# Fitting a helical minibinder to a TetR-type protein

How can a small protein cover oily side chains when charged ones lie all around them? That is the problem at this site on an HTH TetR-type domain-containing protein, where leucines and alanines mingle with arginines, acids and histidines. The binder approaches it with two helices.

Target sequence: MPTPESEPARPHRLPAAEGVTGPVPGTGPGGAAQPVRALADRKRQPSGDEARGRAMRAAISAIAEKGTAAVRMSDIAARAGMSTGHILYHFGKKDRLLLEVLAWSEADLGARFQQAADEAASPAEKLALFVRYYLPRHQGDERYALWTQVLAQRHDDAGRHLLTALSDAWEERLEAILREGQALGRFAAVDPSEFVIRAVAMLNGLSGDVMFGRSRWQHASAHSFALSALERELRPGGRA

Starting binder: MRELTEEEERREAYENNLEDLKEIEKELEAVRREYRAVRASGGEGAEEVLRELRGVIALLEFLISGMKEAIEDYLKAQR

Here is the predicted structure of the unmutated complex.
Amino acid sequence: MPTPESEPARPHRLPAAEGVTGPVPGTGPGGAAQPVRALADRKRQPSGDEARGRAMRAAISAIAEKGTAAVRMSDIAARAGMSTGHILYHFGKKDRLLLEVLAWSEADLGARFQQAADEAASPAEKLALFVRYYLPRHQGDERYALWTQVLAQRHDDAGRHLLTALSDAWEERLEAILREGQALGRFAAVDPSEFVIRAVAMLNGLSGDVMFGRSRWQHASAHSFALSALERELRPGGRA
Amino acid sequence: MRELTEEEERREAYENNLEDLKEIEKELEAVRREYRAVRASGGEGAEEVLRELRGVIALLEFLISGMKEAIEDYLKAQR
């Protein structure tokens, strides 16, 4: 059952491109492929079954090669050395598979974000890292393609709960950065919850523009435009 | 198709799912215990760890839901 209208729906966010690797000197190759591959290579996985882990790694690999729209369950089966029936049984329909892949990819990206944020010298640097990790890097960003396809699918209650948890994690990271900066006197005394709502709404809108290949901002990138806007709102005392 | 019929594949997958469900449920309980321990002890960095564990819990619950649905569908088809 979808969420009743009695509670305002959180703005869906289109998280930043996976390929953000701060500190990354050159830039990742174009898309989510590298972090998805890295997640597949992790020995610690939520699944307690080695066969399921092999299938998940195969799924991530197939998606990295073919993209979320083109990948088929039979492609995953071939890479895993399993029948299509086994793959369907482990994951069910493609939409459940994609949500599971998203969850793994987001866990990896979140961990990498947090590691970079822990090494940052200031809340302002953490905010810049957040924007970098949240927005797509370019049109064709595979992580955003995955988010878009997953959000378009029907989900049962457990799937909706998982999506909520993935979204909440990013909002909580932004709120934590804001509270830290306020405690240090570096950010204006805006309401943290309201700021997160506004920031996420703007970032999601910009993400859509990037994915459409639209550029309406006067800055070099959606990232610099977004960061400038957030920094303006956070200037202490309105001095700027 | 290789050596298994479609029905044999579904049965094998069903049997695997029964075994996997037990292991995933054990893992979920272990992660829940870890969550409670971290929340109780607190300390620097606990918020980050708790956030990660909530994500893992939600994922394991999602996997369990899918496994239970697949088991139920198989059993209904056998009737």

All structures and binding effects here are computed predictions, and experiments might show something different. Each trial makes replacements in the template, the best design so far. Residues belong to the binder unless marked as the target's.

## A58V+L63G

What happens when helix 2 gains a valine and a glycine? The design ranks far worse. Ala58 had rested against target Leu162, and Leu63 against target Glu100, but the binder can no longer be placed reliably. Both new residues suit helices less well, which may contribute.

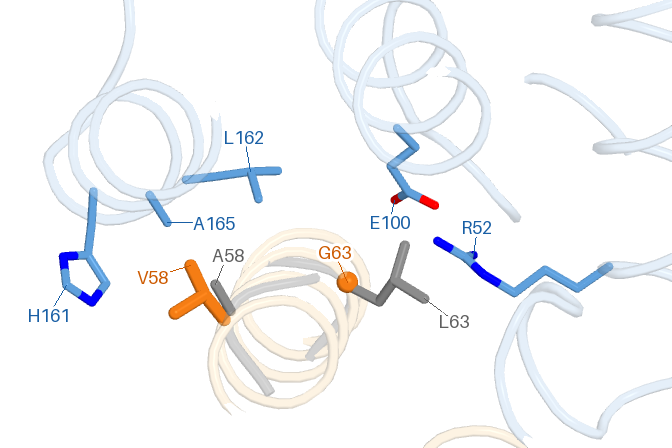
A58V+L63G near target Glu100 and Leu162, with old side chains gray, new ones orange and target residues blue. Here and below, any dashes link polar atoms that lie close in one sampled model; the description keeps to bonds found in a majority of the models.

## G55L+F62Y

What about a leucine and a tyrosine on that helix? The modelled interface improves, and this becomes the template. Gly55 only grazed target Leu162, whereas Leu55 covers target Ala165, Leu166 and Ala169, plausibly burying more nonpolar surface. Tyr62 keeps the phenylalanine's contacts, including target Arg96, Leu99 and Leu162.

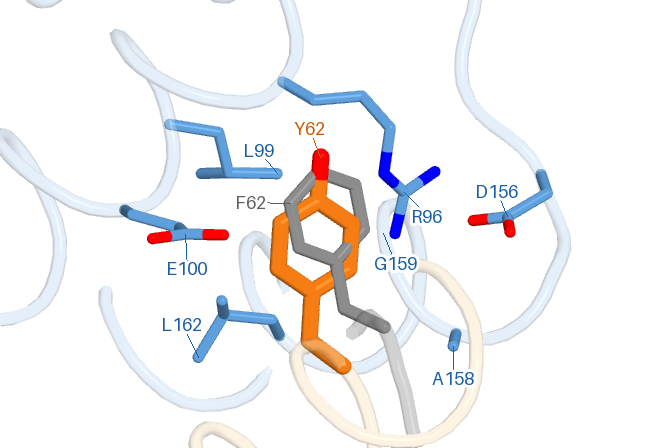
F62Y among target Arg96, Leu99, Glu100 and Leu162.

## E27R+R51E

How does a charge reversal on each helix fare? It is predicted to destabilize the complex. Position 27 on helix 1 loses its salt bridge to target Arg42, while Glu51 on helix 2 sets an acid beside target Glu172. The binder shifts, perhaps through repulsion, and Leu55 leaves target Ala169.

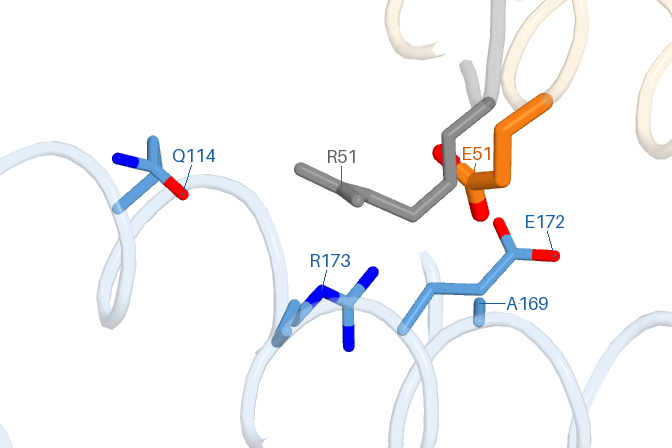
R51E beside target Ala169, Glu172 and Arg173.

## E27Q+Y62F

Does removing a charge and a hydroxyl matter? The ranking hardly moves, so the template stays. Gln27 gives up the bridge to target Arg42, and Phe62 retains the tyrosine's contacts. This hints that Leu55 drove the earlier gain, though no variant isolates it.

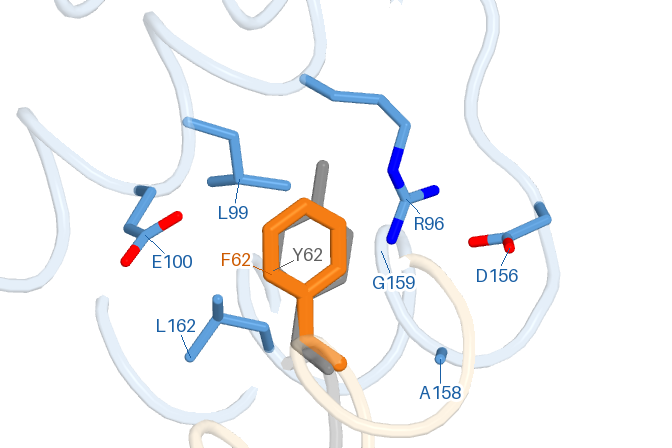
Y62F among target Arg96, Leu99 and Leu162.

## E34R+L59K

What follows from adding a basic residue to each helix? Predicted binding is about the same. Arg34 only brushes target Pro35. Leu59 had touched target Trp104 and Leu162, while Lys59 meets target Ala103 in a shifted pose. A new hydrogen bond from Ser65 to target Arg96 may compensate.

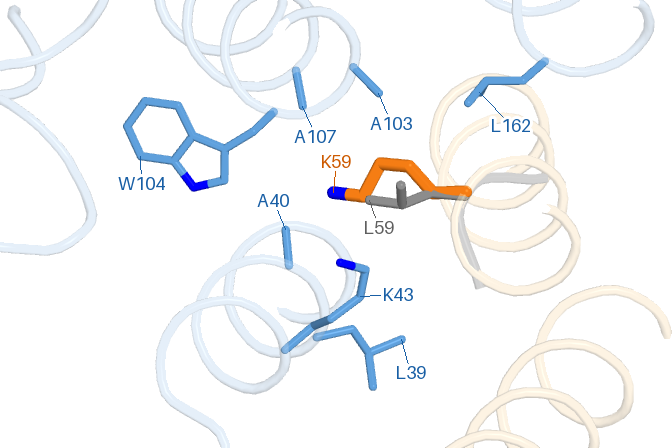
L59K near target Ala103, Trp104 and Leu162.

## E52A+L55S

How does helix 2 respond to two smaller side chains? The modelled interface deteriorates. Ala52 loses the glutamate's contact with target Pro35, and Ser55 scarcely reaches the patch that leucine covered. A short polar group probably suits that oily surface poorly, though either replacement could be responsible.

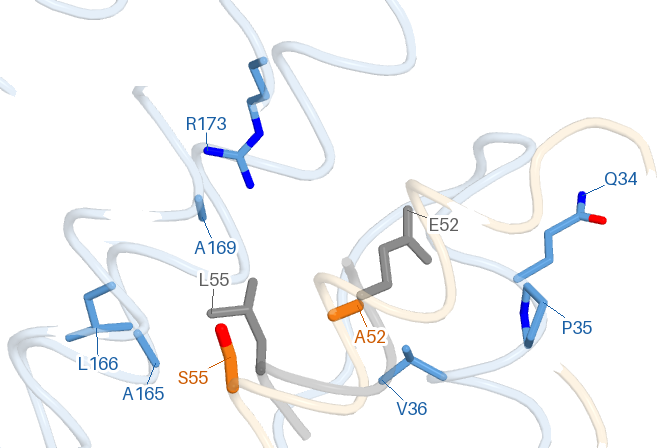
E52A+L55S with target Pro35, Ala165, Leu166 and Ala169.

## E12L+V56T

What if helix 1 becomes oilier and helix 2 more polar? The design ranks level with the template. Glu12 was only marginally against target His86, and Leu12 finds no lasting partner. Position 56 trades target Pro35 for target Leu39, apparently one nonpolar neighbor for another at little cost.

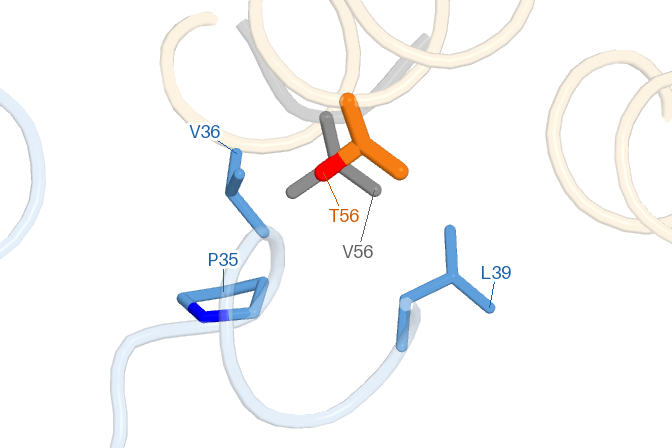
V56T near target Pro35, Val36 and Leu39.

## N16E+I24T

What do a glutamate and a threonine bring to helix 1? They are expected to help, and both enter the template. Asn16 lay against target Gly48 and His90, whereas Glu16 hydrogen-bonds to target His86 and His90. A carboxylate is a good acceptor for histidine, and position 24 has no stable contact either way, so Glu16 seems the likelier cause.

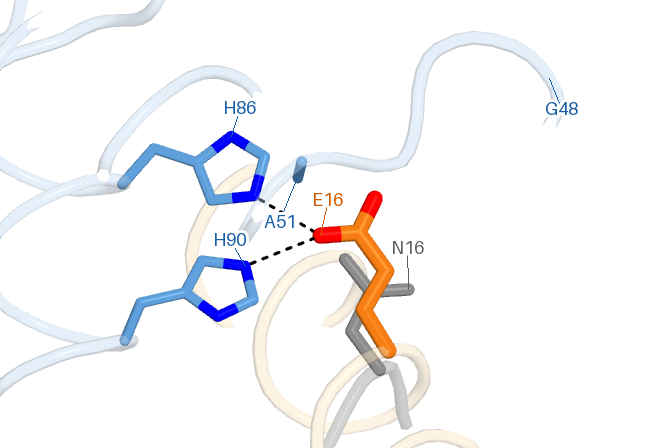
N16E beside target Gly48, His86 and His90.

## E12I+D20M+L60Y

Suppose two acids turn hydrophobic and a leucine turns aromatic: what then? There is little predicted change. Met20 on helix 1 removes a negative charge near target Glu50 and nestles against target Gly48, Asp49, Arg52 and His90. Tyr60 leans more fully on target Leu39, while Ile12 loses target His86. New contacts need not improve a design.

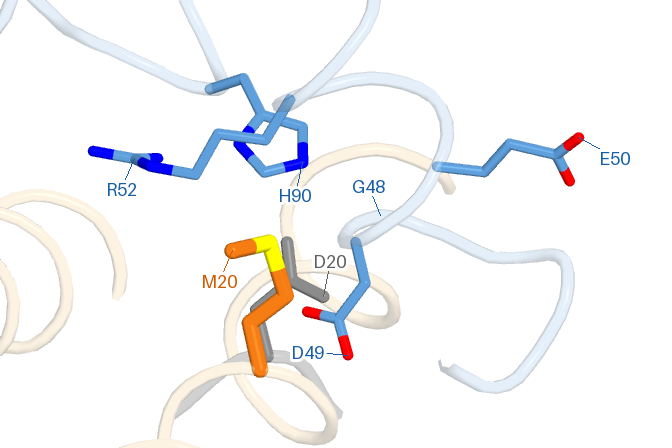
D20M among target Asp49, Glu50, Arg52 and His90.

## E27S+L53M

How do serine at 27 and methionine at 53 compare with the template? They rank about equally. The bridge to target Arg42 disappears again, suggesting that it is dispensable. On helix 2, position 53 moves from target Pro35 to the similarly nonpolar target Val36.

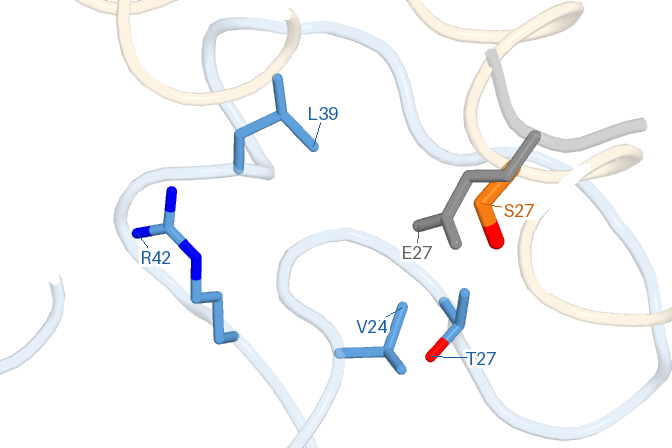
E27S near target Leu39 and Arg42.

## A13M+Y14F

Does more hydrophobic character early in helix 1 make a difference? The modelled interface is no better or worse. Met13 keeps the alanine's contact with target Tyr89 and extends to target His86. Position 14, previously unengaged, only skims target Tyr89, so perhaps little extra surface is buried.

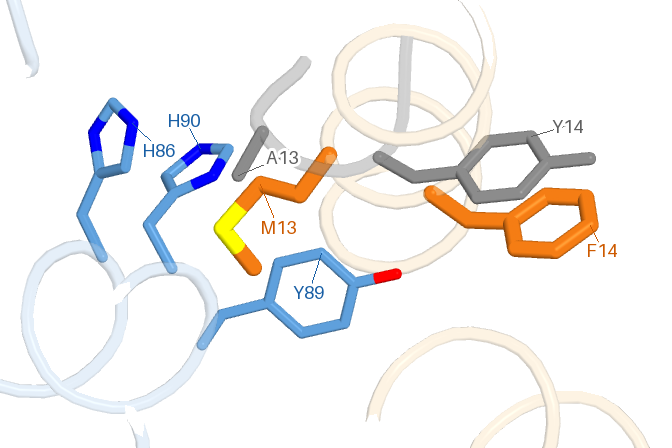
A13M+Y14F with target His86, Tyr89 and His90.

## E12I+E27Q+V56A

What comes of removing two acids and trimming a valine? The combination is predicted to stabilize the complex and becomes the template. Ala56 sits against target Pro35 and Val36 instead of target Leu39, which Gln27 now meets after leaving target Arg42. Ile12 has only a faint contact with target His86.

E12I and E27Q each appeared in neutral trials, so the smaller alanine may be what allows a closer fit. Those backgrounds differed, however, and the credit stays shared.

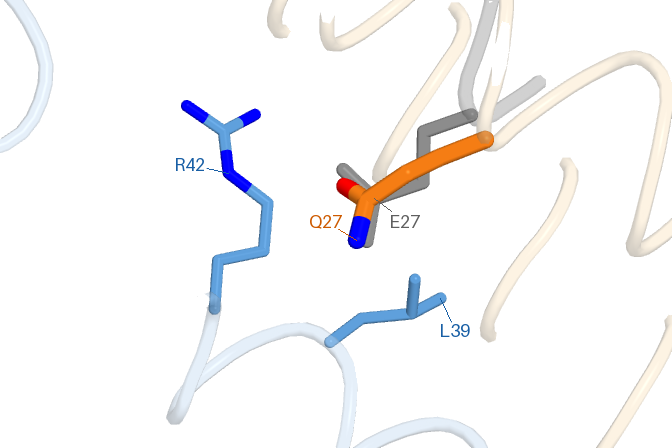
E27Q beside target Leu39 and Arg42.

## R51E+L55S+A56V

How does helix 2 fare with an acid, a serine and its original valine? It ranks far worse. Glu51 forfeits the arginine's salt bridge to target Glu172 and approaches target Asp168. Ser55 exchanges nonpolar packing for a hydrogen bond to the backbone of target Ala165, and Val56 has no steady partner. The binder shifts, and Arg54 also loses target Glu172, so several losses probably add up.

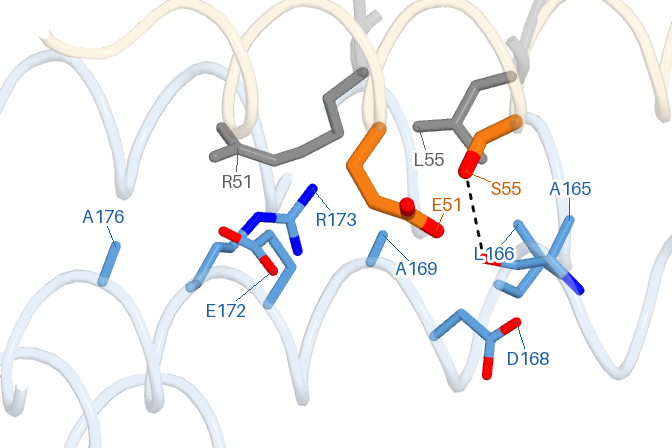
R51E+L55S near target Ala165, Asp168 and Glu172.

## E9Q+V31A

What is the effect of an amide and an alanine on helix 1? Expected binding is essentially unchanged. Gln9 preserves the hydrogen bond to target Ser83 and adds others to the backbone of target Gly85 and His86. Position 31 stays out of contact. Asp20 loses its bond to target His90, possibly offsetting the gains.

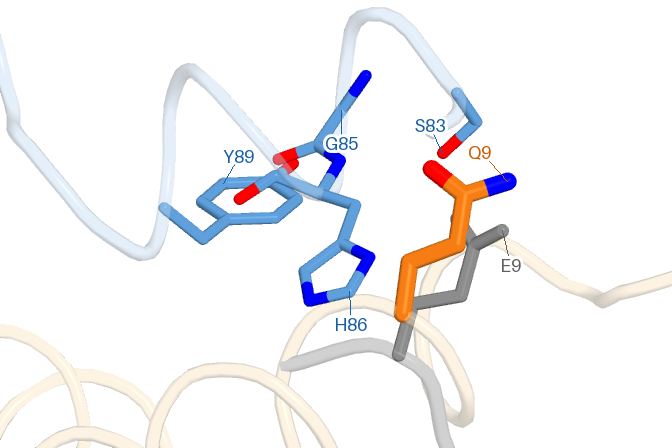
E9Q beside target Ser83, Gly85 and His86.

## N17F+R54D

What about a ring on helix 1 and an acid on helix 2? The modelled interface deteriorates sharply. Phe17 lies against target Tyr89 and His90 but sacrifices the asparagine's hydrogen bonds to target Arg52 and the backbone of target His90. Asp54 cannot keep the bridge to target Glu172. Either polar loss could be the costly one.

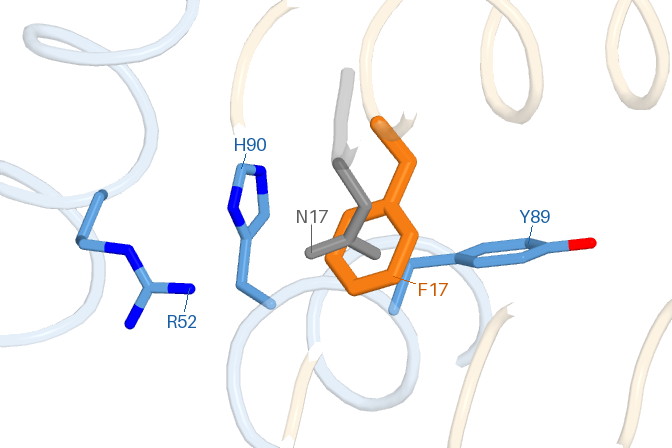
N17F among target Arg52, Tyr89 and His90.

## R51E+Y62S

What results when glutamate at 51 accompanies serine at 62? The pair is expected to hurt. Positions 51 and 54 both lose their bridges to target Glu172. Ser62 still hydrogen-bonds to target Arg96 but no longer reaches target Leu99, Glu100 or Gly159, presumably leaving the ring's space underfilled.

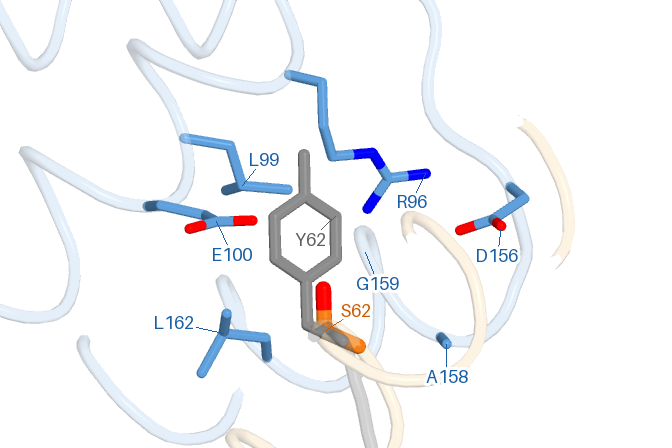
Y62S among target Arg96, Leu99, Ala158 and Leu162.

## G55L+F62Y+N16E+I24T+E12I+E27Q+V56A

The best design comes from the twelfth trial and carries these seven replacements. It ranks far better than the start, and its interface is predicted with confidence.

Final binder: MRELTEEEERRIAYEENLEDLKETEKQLEAVRREYRAVRASGGEGAEEVLRELRLAIALLEYLISGMKEAIEDYLKAQR

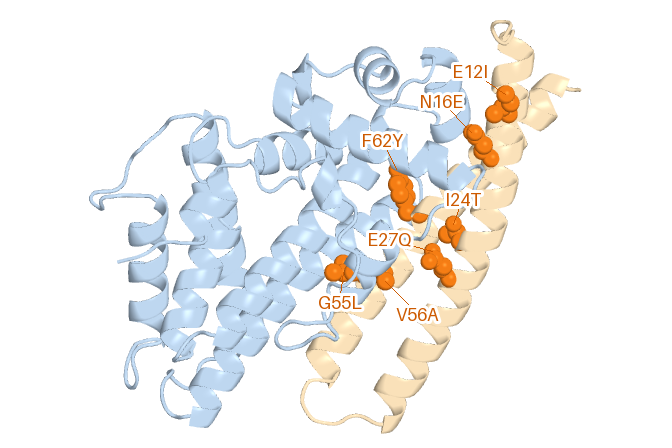
The final complex, with the target pale blue, the binder pale orange and side chains that differ from the start as orange spheres.

## What this target wants

On helix 2, the predictions favor leucine at 55 over target Ala165, Leu166 and Ala169, and tyrosine or phenylalanine at 62 between target Arg96 and Leu162. They also favor arginines at 51 and 54 facing target Glu172, and perhaps a small residue at 56.

On helix 1, they favor polar partners: Glu16 by the target's histidines, with Asn17 and Asp20 bonding to target Arg52 and His90, although methionine is tolerated at 20. Position 27 does not appear to need a charge.

Since replacements always came in groups, the cautions are inferences. The predictions argue against acids at 51 or 54, serine at 55 or 62, phenylalanine at 17, and valine at 58 combined with glycine at 63.